Shaping a nanobody against a glycerol-3-phosphate responsive antiterminator

The target is the glycerol-3-phosphate responsive antiterminator, an mRNA-binding protein from Bacillota, or possibly one domain of it.

Target sequence: MISKMNFKEALIKSRIVPAVKHLEDLTEVLNIPGVSVVILIGGDINDLEGVLKVRSRYPEKSLLAHVDLIEGIGKDEAGMRYLKRLGLEGVVSVKWQLLRYAKENNLLTVQRLFLVDSEAIRTGLKVIKKVTPDAIEILPATVPKFAIEEFLKVTDLSILGGGLLRTAEDVHTALNNGLTAVTASRRNLWKLRLT

Starting nanobody sequence: QVQLVESGGGLVQAGDSLRLSCAASGLTSSIIAMGWFRQAPGREREFVASISWSGGPLYGTDSVKGRFAISRDNAKNTMYLQMNSLKPEDTAVYYCAAFDSRPDDDLFAYWGQGTQVTVSS

Computed backbone of the complex, before any changes:
Amino acid sequence: MISKMNFKEALIKSRIVPAVKHLEDLTEVLNIPGVSVVILIGGDINDLEGVLKVRSRYPEKSLLAHVDLIEGIGKDEAGMRYLKRLGLEGVVSVKWQLLRYAKENNLLTVQRLFLVDSEAIRTGLKVIKKVTPDAIEILPATVPKFAIEEFLKVTDLSILGGGLLRTAEDVHTALNNGLTAVTASRRNLWKLRLT
Amino acid sequence: QVQLVESGGGLVQAGDSLRLSCAASGLTSSIIAMGWFRQAPGREREFVASISWSGGPLYGTDSVKGRFAISRDNAKNTMYLQMNSLKPEDTAVYYCAAFDSRPDDDLFAYWGQGTQVTVSS
């Protein structure tokens, strides 16, 4: 069982959160000693049993799913109950109402926010008040530092950043700007050793 | 498929203005915004500005805010970067980007090949 305290600690420990589409990549990242949290970002409902069977062999690590990117899952409370019953620990979504359903069904919740214009910062601040998620993911991770600071001023939530990270220096800059962890779909970032 | 073509770069003197254009084709409904990045020699790629289809602009640093203005022409699928009061430190290759929120990707960007801006003192 993972609580909010355990999830925040897992993100801090992980610092790199691999985002993977395929089962073979899932096995690869679950074998990385420094990785504590992984996000599934692809596939369909038929893949989930196999995914969760693999995950069950790493009881100390957390698997979340970006439900907006997985086909065949109802984007409603029944879909969230199904995911919980299968043993998924948490969900990532841009849809704040879906995250409310997930939260009510004891899933960890990560609110995804695209910070690509000035309005998106204000809108994002309003959304986190409505949902009170377990963490926030901002995209792209290369947003200006002031954008991250706007969120840090009003919340103690863990803030992940994803998107447009190519190099170790990109990751270091994102973390130095105040992100708790980064999400990465590029294999070359999964094994980074951060000092 | 998404294609981005930058134009308008060149060699100018400090204090001059340039207007960069990014002509886009093949945009899908999953493209949520476009923007400009720049990379100076020996430095990492830096965010300059972005704009969505309906929102206001977002600028990277105070040094570009007030001097640069991003805009778009939806009829032409073209994004612009008006650069005023150019300084030697603005010298870089400028890249157009389109941000894709497709379900099977982390936030994915399509990139142009870049256009060189050189500002001499």

Numbering runs sequentially along each chain and follows no antibody scheme. All structures and outcomes here come from computation, and none is measured.

The site centres on the target's F114, V116, D117 and S118, with further hydrophobic surface at L139, P140, P144, F146 and L164. The starting binder reaches F114 and V116 with CDR1 and CDR3, hydrogen bonds along V116 to S118 with CDR2, and meets P144 and L164 with its framework. Each trial alters the best design so far and is compared with it.

Trial 1. With S50T/D106N, the binder's predicted hold on the target is far looser. Binder S50 in CDR2 hydrogen bonds to the backbone of target V116, while D106 in CDR3 only grazes target G163, T183 and S185. The variant has no reliable pose, so its contacts are unknown. Threonine's extra methyl may crowd the hydrogen bond, but its effect cannot be separated from the loss of charge at 106.

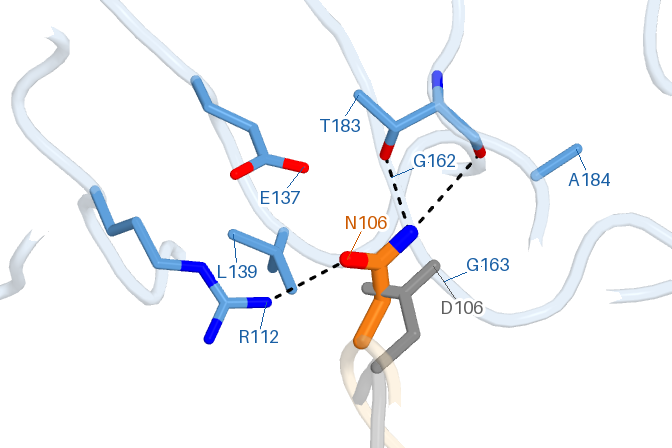
D106N is shown near target R112, E137, G163 and T183, with the old side chain gray, the new one orange and target residues blue. Dashes in these pictures mark polar contacts in a single prediction; the text follows the consensus of the predictions, so the two can differ.

Trial 2. When you put L58A into the binder, predicted affinity falls sharply. L58 in CDR2 rests against target D117 and F146, and the alanine variant cannot be placed with confidence. Since this substitution comes alone, it suggests that the site needs a nonpolar side chain here with enough reach to meet the aromatic ring.

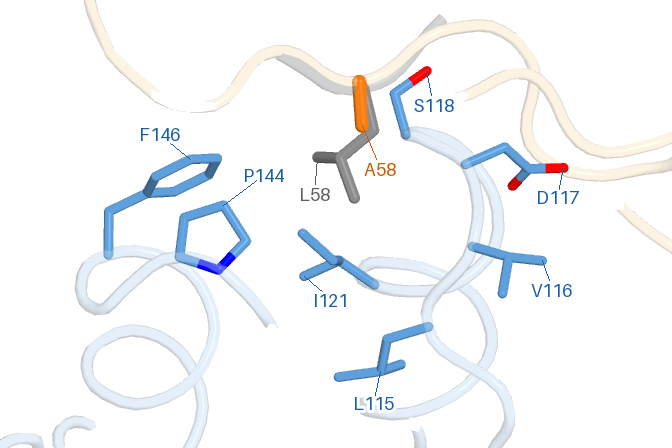
L58A is laid onto the earlier pose beside target V116, D117, P144 and F146.

Trial 3. With L58S/D106G, the modelled binder appears to bind much less tightly. A small polar serine replaces the leucine lying against target D117 and F146, and glycine may make CDR3 more flexible. No dependable complex emerges. Shortening L58 could be enough, as trial 2 suggests, though D106G may contribute.

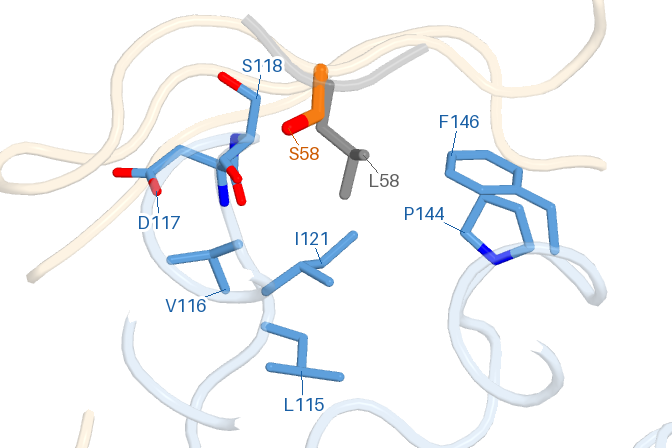
L58S is laid onto the earlier pose beside target D117, I121, P144 and F146.

Trial 4. With I32D/S52H installed, the nanobody is expected to be a far inferior binder. I32 in CDR1 covers target F114 and V116, and S52 in CDR2 hydrogen bonds to target D117. The variant's placement is uncertain. Either change could be responsible, since aspartate brings a charge to a hydrophobic patch and histidine may not fit where a small hydroxyl does.

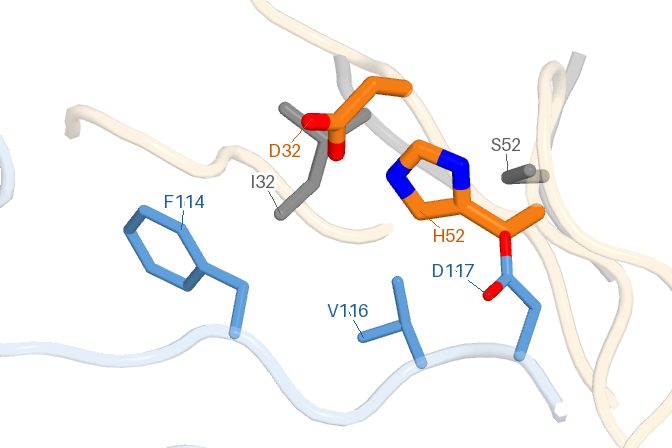
I32D and S52H are laid onto the earlier pose beside target F114, V116 and D117.

Trial 5. Versus the best design so far, G55L/L107H is predicted to bind far worse. Binder G55 in CDR2 only skims target D117, whereas L107 in CDR3 nestles against target F114, L139 and P140. The new contacts cannot be trusted. Leucine may strain a turn that suits glycine, or histidine may fit the hydrophobic patch poorly.

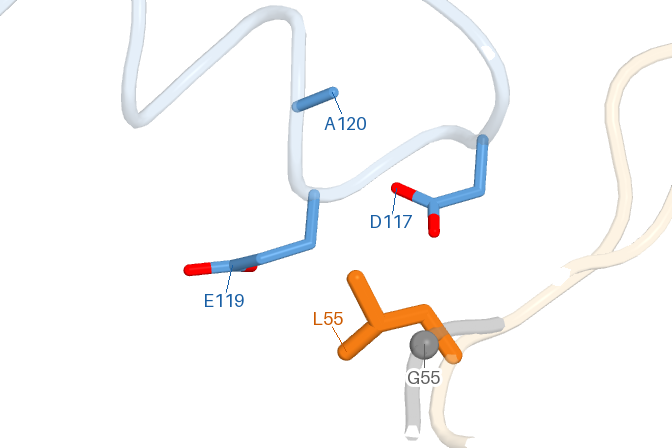
G55L is shown with target D117, E119 and A120.

Trial 6. Following F99V, the modelled complex shows severely impaired binding. F99 in CDR3 spans target V116 and L164, and the valine variant finds no convincing pose. Both side chains are hydrophobic, so the likely difference is size and shape: short, branched valine cannot fill the space of a ring.

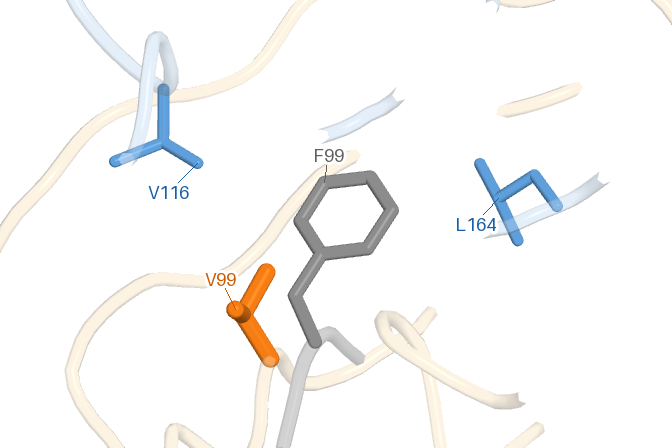
F99V is shown with target V116 and L164.

Trial 7. Judged against the best design so far, the G55K/D104S variant's predicted hold is far looser. Binder G55 has only marginal contact with target D117, as does D104 in CDR3 with target K21, I41 and L69. The variant has no reliable pose, and these faint contacts do not explain so large a loss.

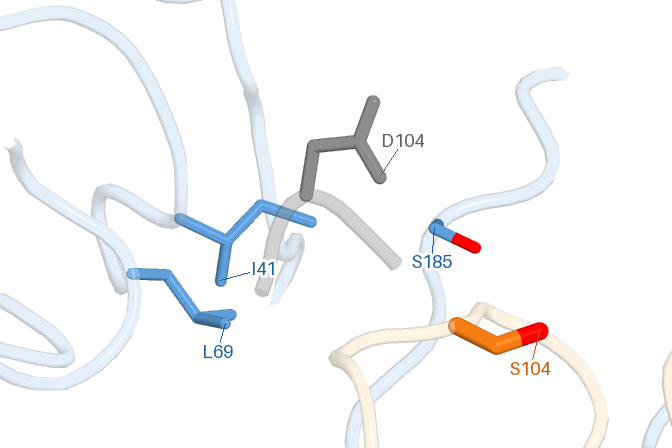
D104S is laid onto the earlier pose near target I41, L69 and S185.

Trial 8. When you put P57S/L107K into the binder, predicted affinity rises. In CDR2, P57 only brushes target S118, but S57 forms a hydrogen bond with it between backbones, replacing the one from binder G56. Serine has the backbone NH that proline lacks, which may allow this pairing. K107 gives up the leucine's contacts with target F114, L139 and P140 and just reaches S185, while binder I32 loses target V116. Neither substitution is tested alone, and both are carried forward.

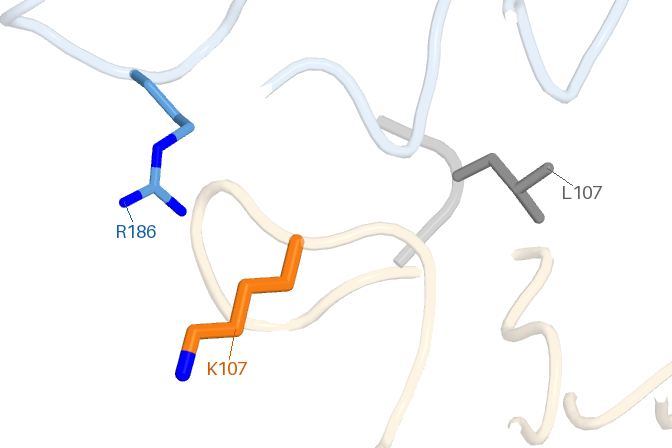
L107K is shown near target R186, with the old binder laid onto the new pose.

Trial 9. With D105G, the modelled binder appears to bind less tightly. D105 in CDR3, which forms a salt bridge with target K21 in the starting design, by now only grazes S185. Glycine makes no lasting contact. So little is lost directly that greater loop flexibility is a plausible cause, and D105 stays.

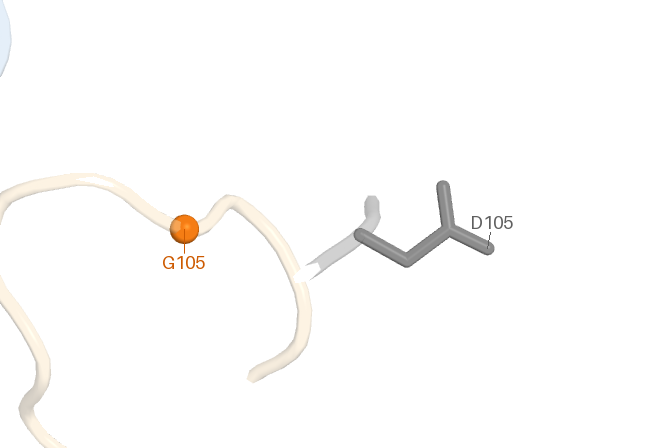
D105G is shown with the old binder laid onto the new pose and no target residue close enough to draw.

Trial 10. With S101P installed, the nanobody is expected to be a superior binder. Serine and proline at this CDR3 position both lie against target F114, so the partner is unchanged. Proline may offer the aromatic ring a better nonpolar surface, or stiffen the loop in a useful shape. S101P is carried forward.

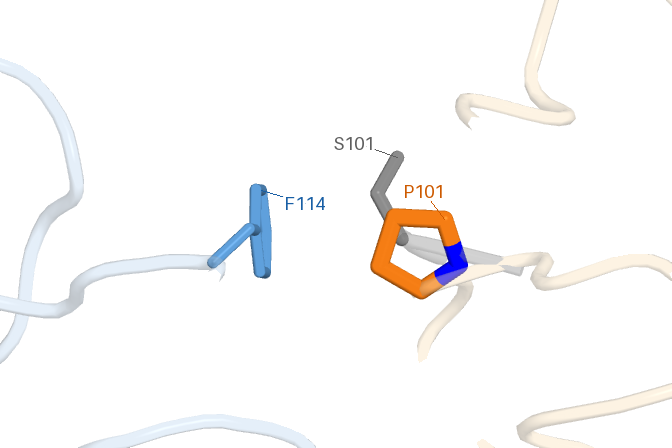
S101P is shown with target F114.

Trial 11. Versus the best design so far, L58I/P101E is predicted to bind far worse. Binder L58 now sits among target V116, D117, P144 and F146, and P101 meets target F114. The variant cannot be placed reliably. Isoleucine branches closer to the backbone than leucine and may fit badly, while glutamate trades a rigid ring for a charge beside an aromatic group. Either could account for the loss.

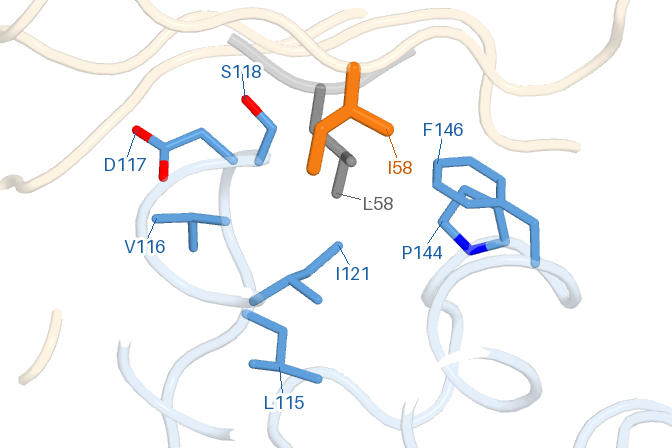
L58I is shown with target V116, D117, P144 and F146.

Trial 12. Following I51Y/D104E, the modelled complex shows greatly impaired binding. In CDR2, I51 lightly touches target V116, while Y51 has no consistent contact. Binder D104 leans on target K21, and E104 hydrogen bonds to it through its own backbone. Elsewhere, binder I32, S54 and D106 gain contacts with target V116, D117 and S185 respectively, and D105 loses a backbone hydrogen bond to S185. These shifts do not explain the drop, though the bulky tyrosine might disturb CDR2 from within.

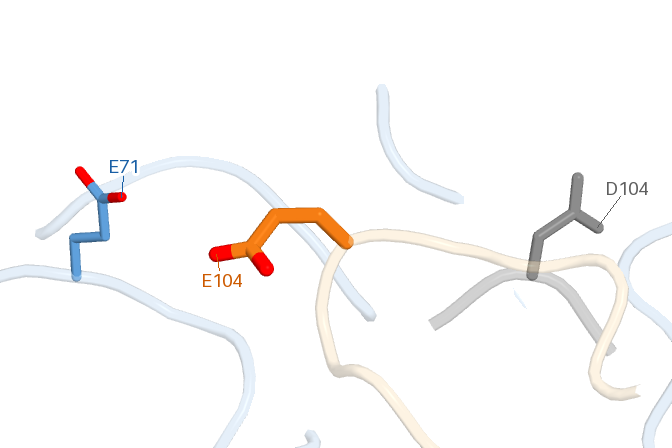
D104E is shown near target E71, with the old binder laid onto the new pose.

Trial 13. The Y59Q variant's predicted hold on the target is looser. Both side chains at this CDR2 position only skim target P144 and F146, and binder I32 even regains target V116. The contacts offer no explanation, but tyrosine may help support the nanobody's own structure next to L58.

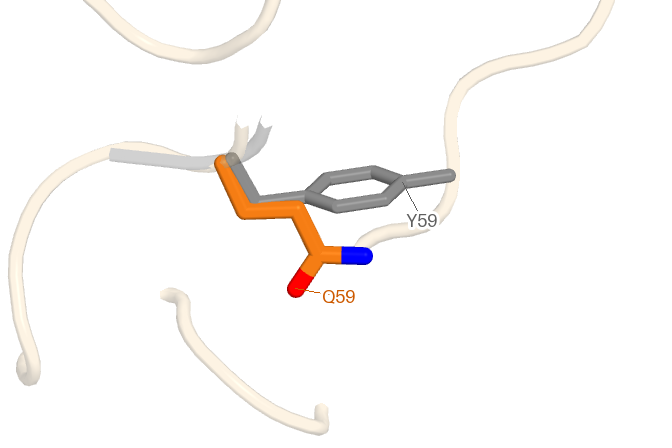
Y59Q is shown with no target residue close enough to draw.

Trial 14. When you put G56H/D106Y into the binder, predicted affinity rises. In CDR2, G56 scarcely reaches target D117, whereas H56 lies against D117 and E119. In CDR3, D106 has by now formed hydrogen bonds with target S185 and a salt bridge with R186. Y106 exchanges these for a pocket lined by target A19, I41, E137, G162, G163, T183 and S185, with a side-chain hydrogen bond to E137 and a backbone pairing with L164. Tyrosine seems suited to it, having a ring to fill the space and a hydroxyl for the acid. Binder I32, F99 and F108 also gain contact with target V116. Both substitutions are carried forward.

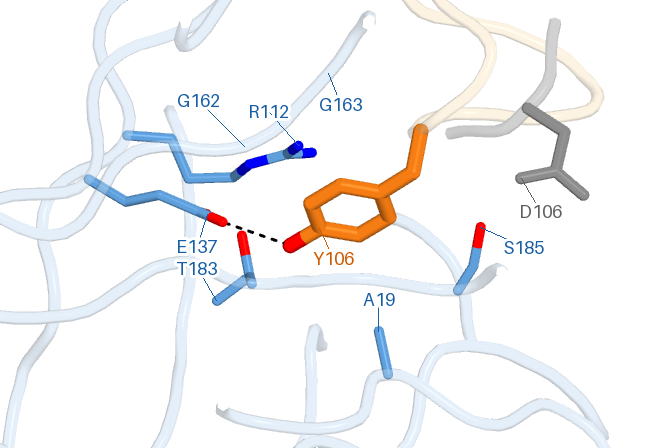
D106Y is shown among target A19, E137, G162, G163, T183 and S185, with the old binder laid onto the new pose.

Trial 15. With Y106D, the modelled binder appears to bind less tightly. Aspartate recovers its hydrogen bonds to target S185 and salt bridge with R186, but gives up most of the pocket and the bonds to E137 and L164. Because H56 remains, this reversal isolates the tyrosine's benefit and suggests that filling the pocket is worth more than the charge pair. Y106 stays.

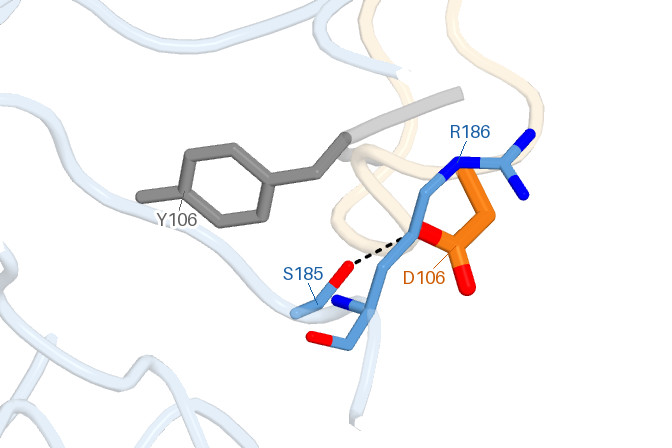
Y106D is shown near target S185 and R186, with the old binder laid onto the new pose.

Trial 16. With L58M installed, the nanobody is expected to be a roughly equivalent binder. Methionine meets the same target residues as leucine: V116, D117, P144 and F146. Its long, flexible, nonpolar side chain probably provides the reach that alanine lacks. With no clear gain, L58 stays.

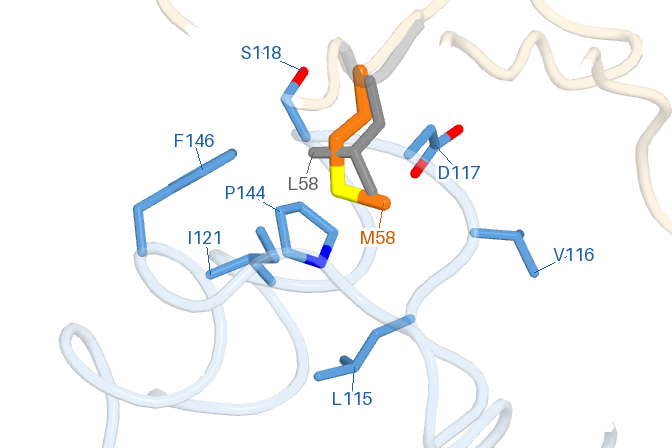
L58M is shown with target V116, D117, P144 and F146.

Trial 17. Versus the best design so far, A33I/H56K is predicted to bind far worse. A33 in CDR1 sits against target V116 and H56 against target D117 and E119, but the variant has no trustworthy pose. Isoleucine may be too large for the alanine's space. Lysine looks compatible with the two acids, yet it cannot be cleared of a share in the loss.

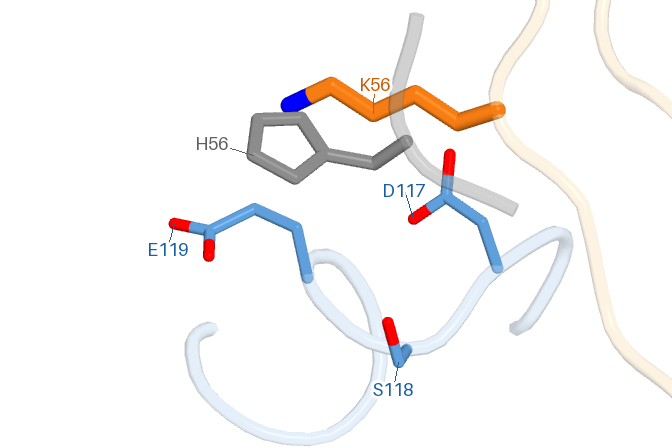
H56K is shown with target D117, S118 and E119.

Trial 18. Following H56K/F108S, the modelled complex shows severely impaired binding. K56 keeps the histidine's contacts with target D117 and E119. F108 in CDR3 fills a hollow formed by target F114, V116, L139, P140 and L164, where serine makes no stable contact. Binder F99 and A109 pick up target L164, E44 switches its hydrogen bond from target T167 to T173, and Y106 loses target G162. Emptying the hydrophobic hollow is the likelier cause, although both variants carrying H56K fare badly and neither isolates it.

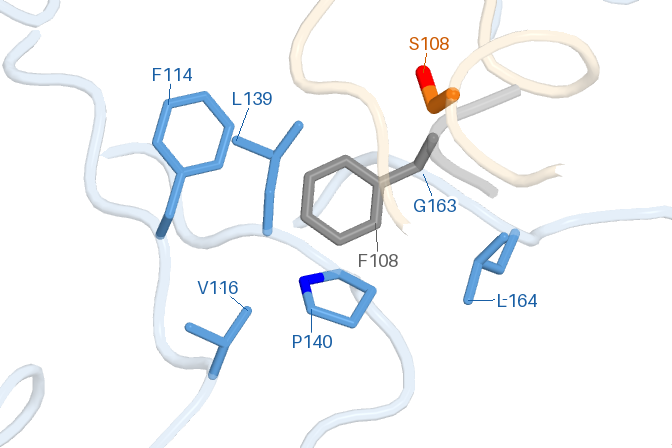
F108S is shown with target F114, V116, L139, P140 and L164.

The best design overall comes from trial 14. It carries G56H/P57S/S101P/D106Y/L107K and is predicted to bind far better than the starting nanobody, with a confidently modelled interface.

Final sequence: QVQLVESGGGLVQAGDSLRLSCAASGLTSSIIAMGWFRQAPGREREFVASISWSGHSLYGTDSVKGRFAISRDNAKNTMYLQMNSLKPEDTAVYYCAAFDPRPDDYKFAYWGQGTQVTVSS

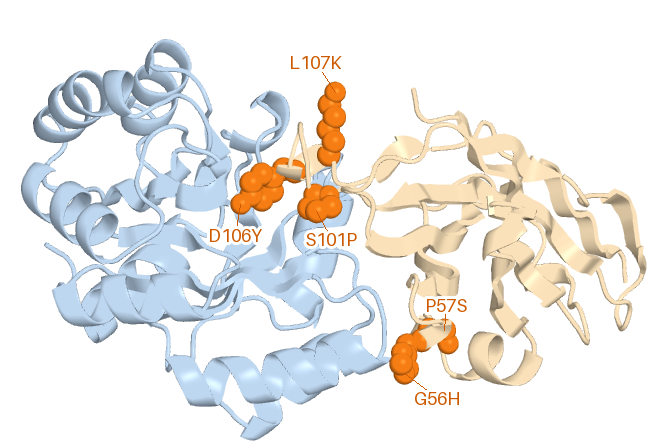
The whole final complex is shown with the target pale blue, the binder pale orange and the side chains that differ from the start as orange spheres.

The predictions favor a binder that covers the target's hydrophobic surface around F114, V116 and L164. Aromatic F99 and F108 and rigid P101 do this from CDR3, joined by I32 and A33 in CDR1 and framework F37 and W111. At binder position 106, a tyrosine that fills the pocket and bonds to target E137 is preferred to aspartate. Position 58 calls for leucine or methionine to reach target P144 and F146. The neighbouring polar edge, from the target's V116 backbone to E119, is met by binder serines at 50, 52 and 57 and histidine at 56, though these positions are only tested in paired substitutions.

The predictions argue against shrinking binder L58 or F99, putting glycine at 105, or replacing Y59 with glutamine, even though the last two sacrifice little direct contact. Less certainly, they also disfavor acids at 32 and 101, added bulk at 33 and 50 to 52, replacing G55, and removing the ring at 108.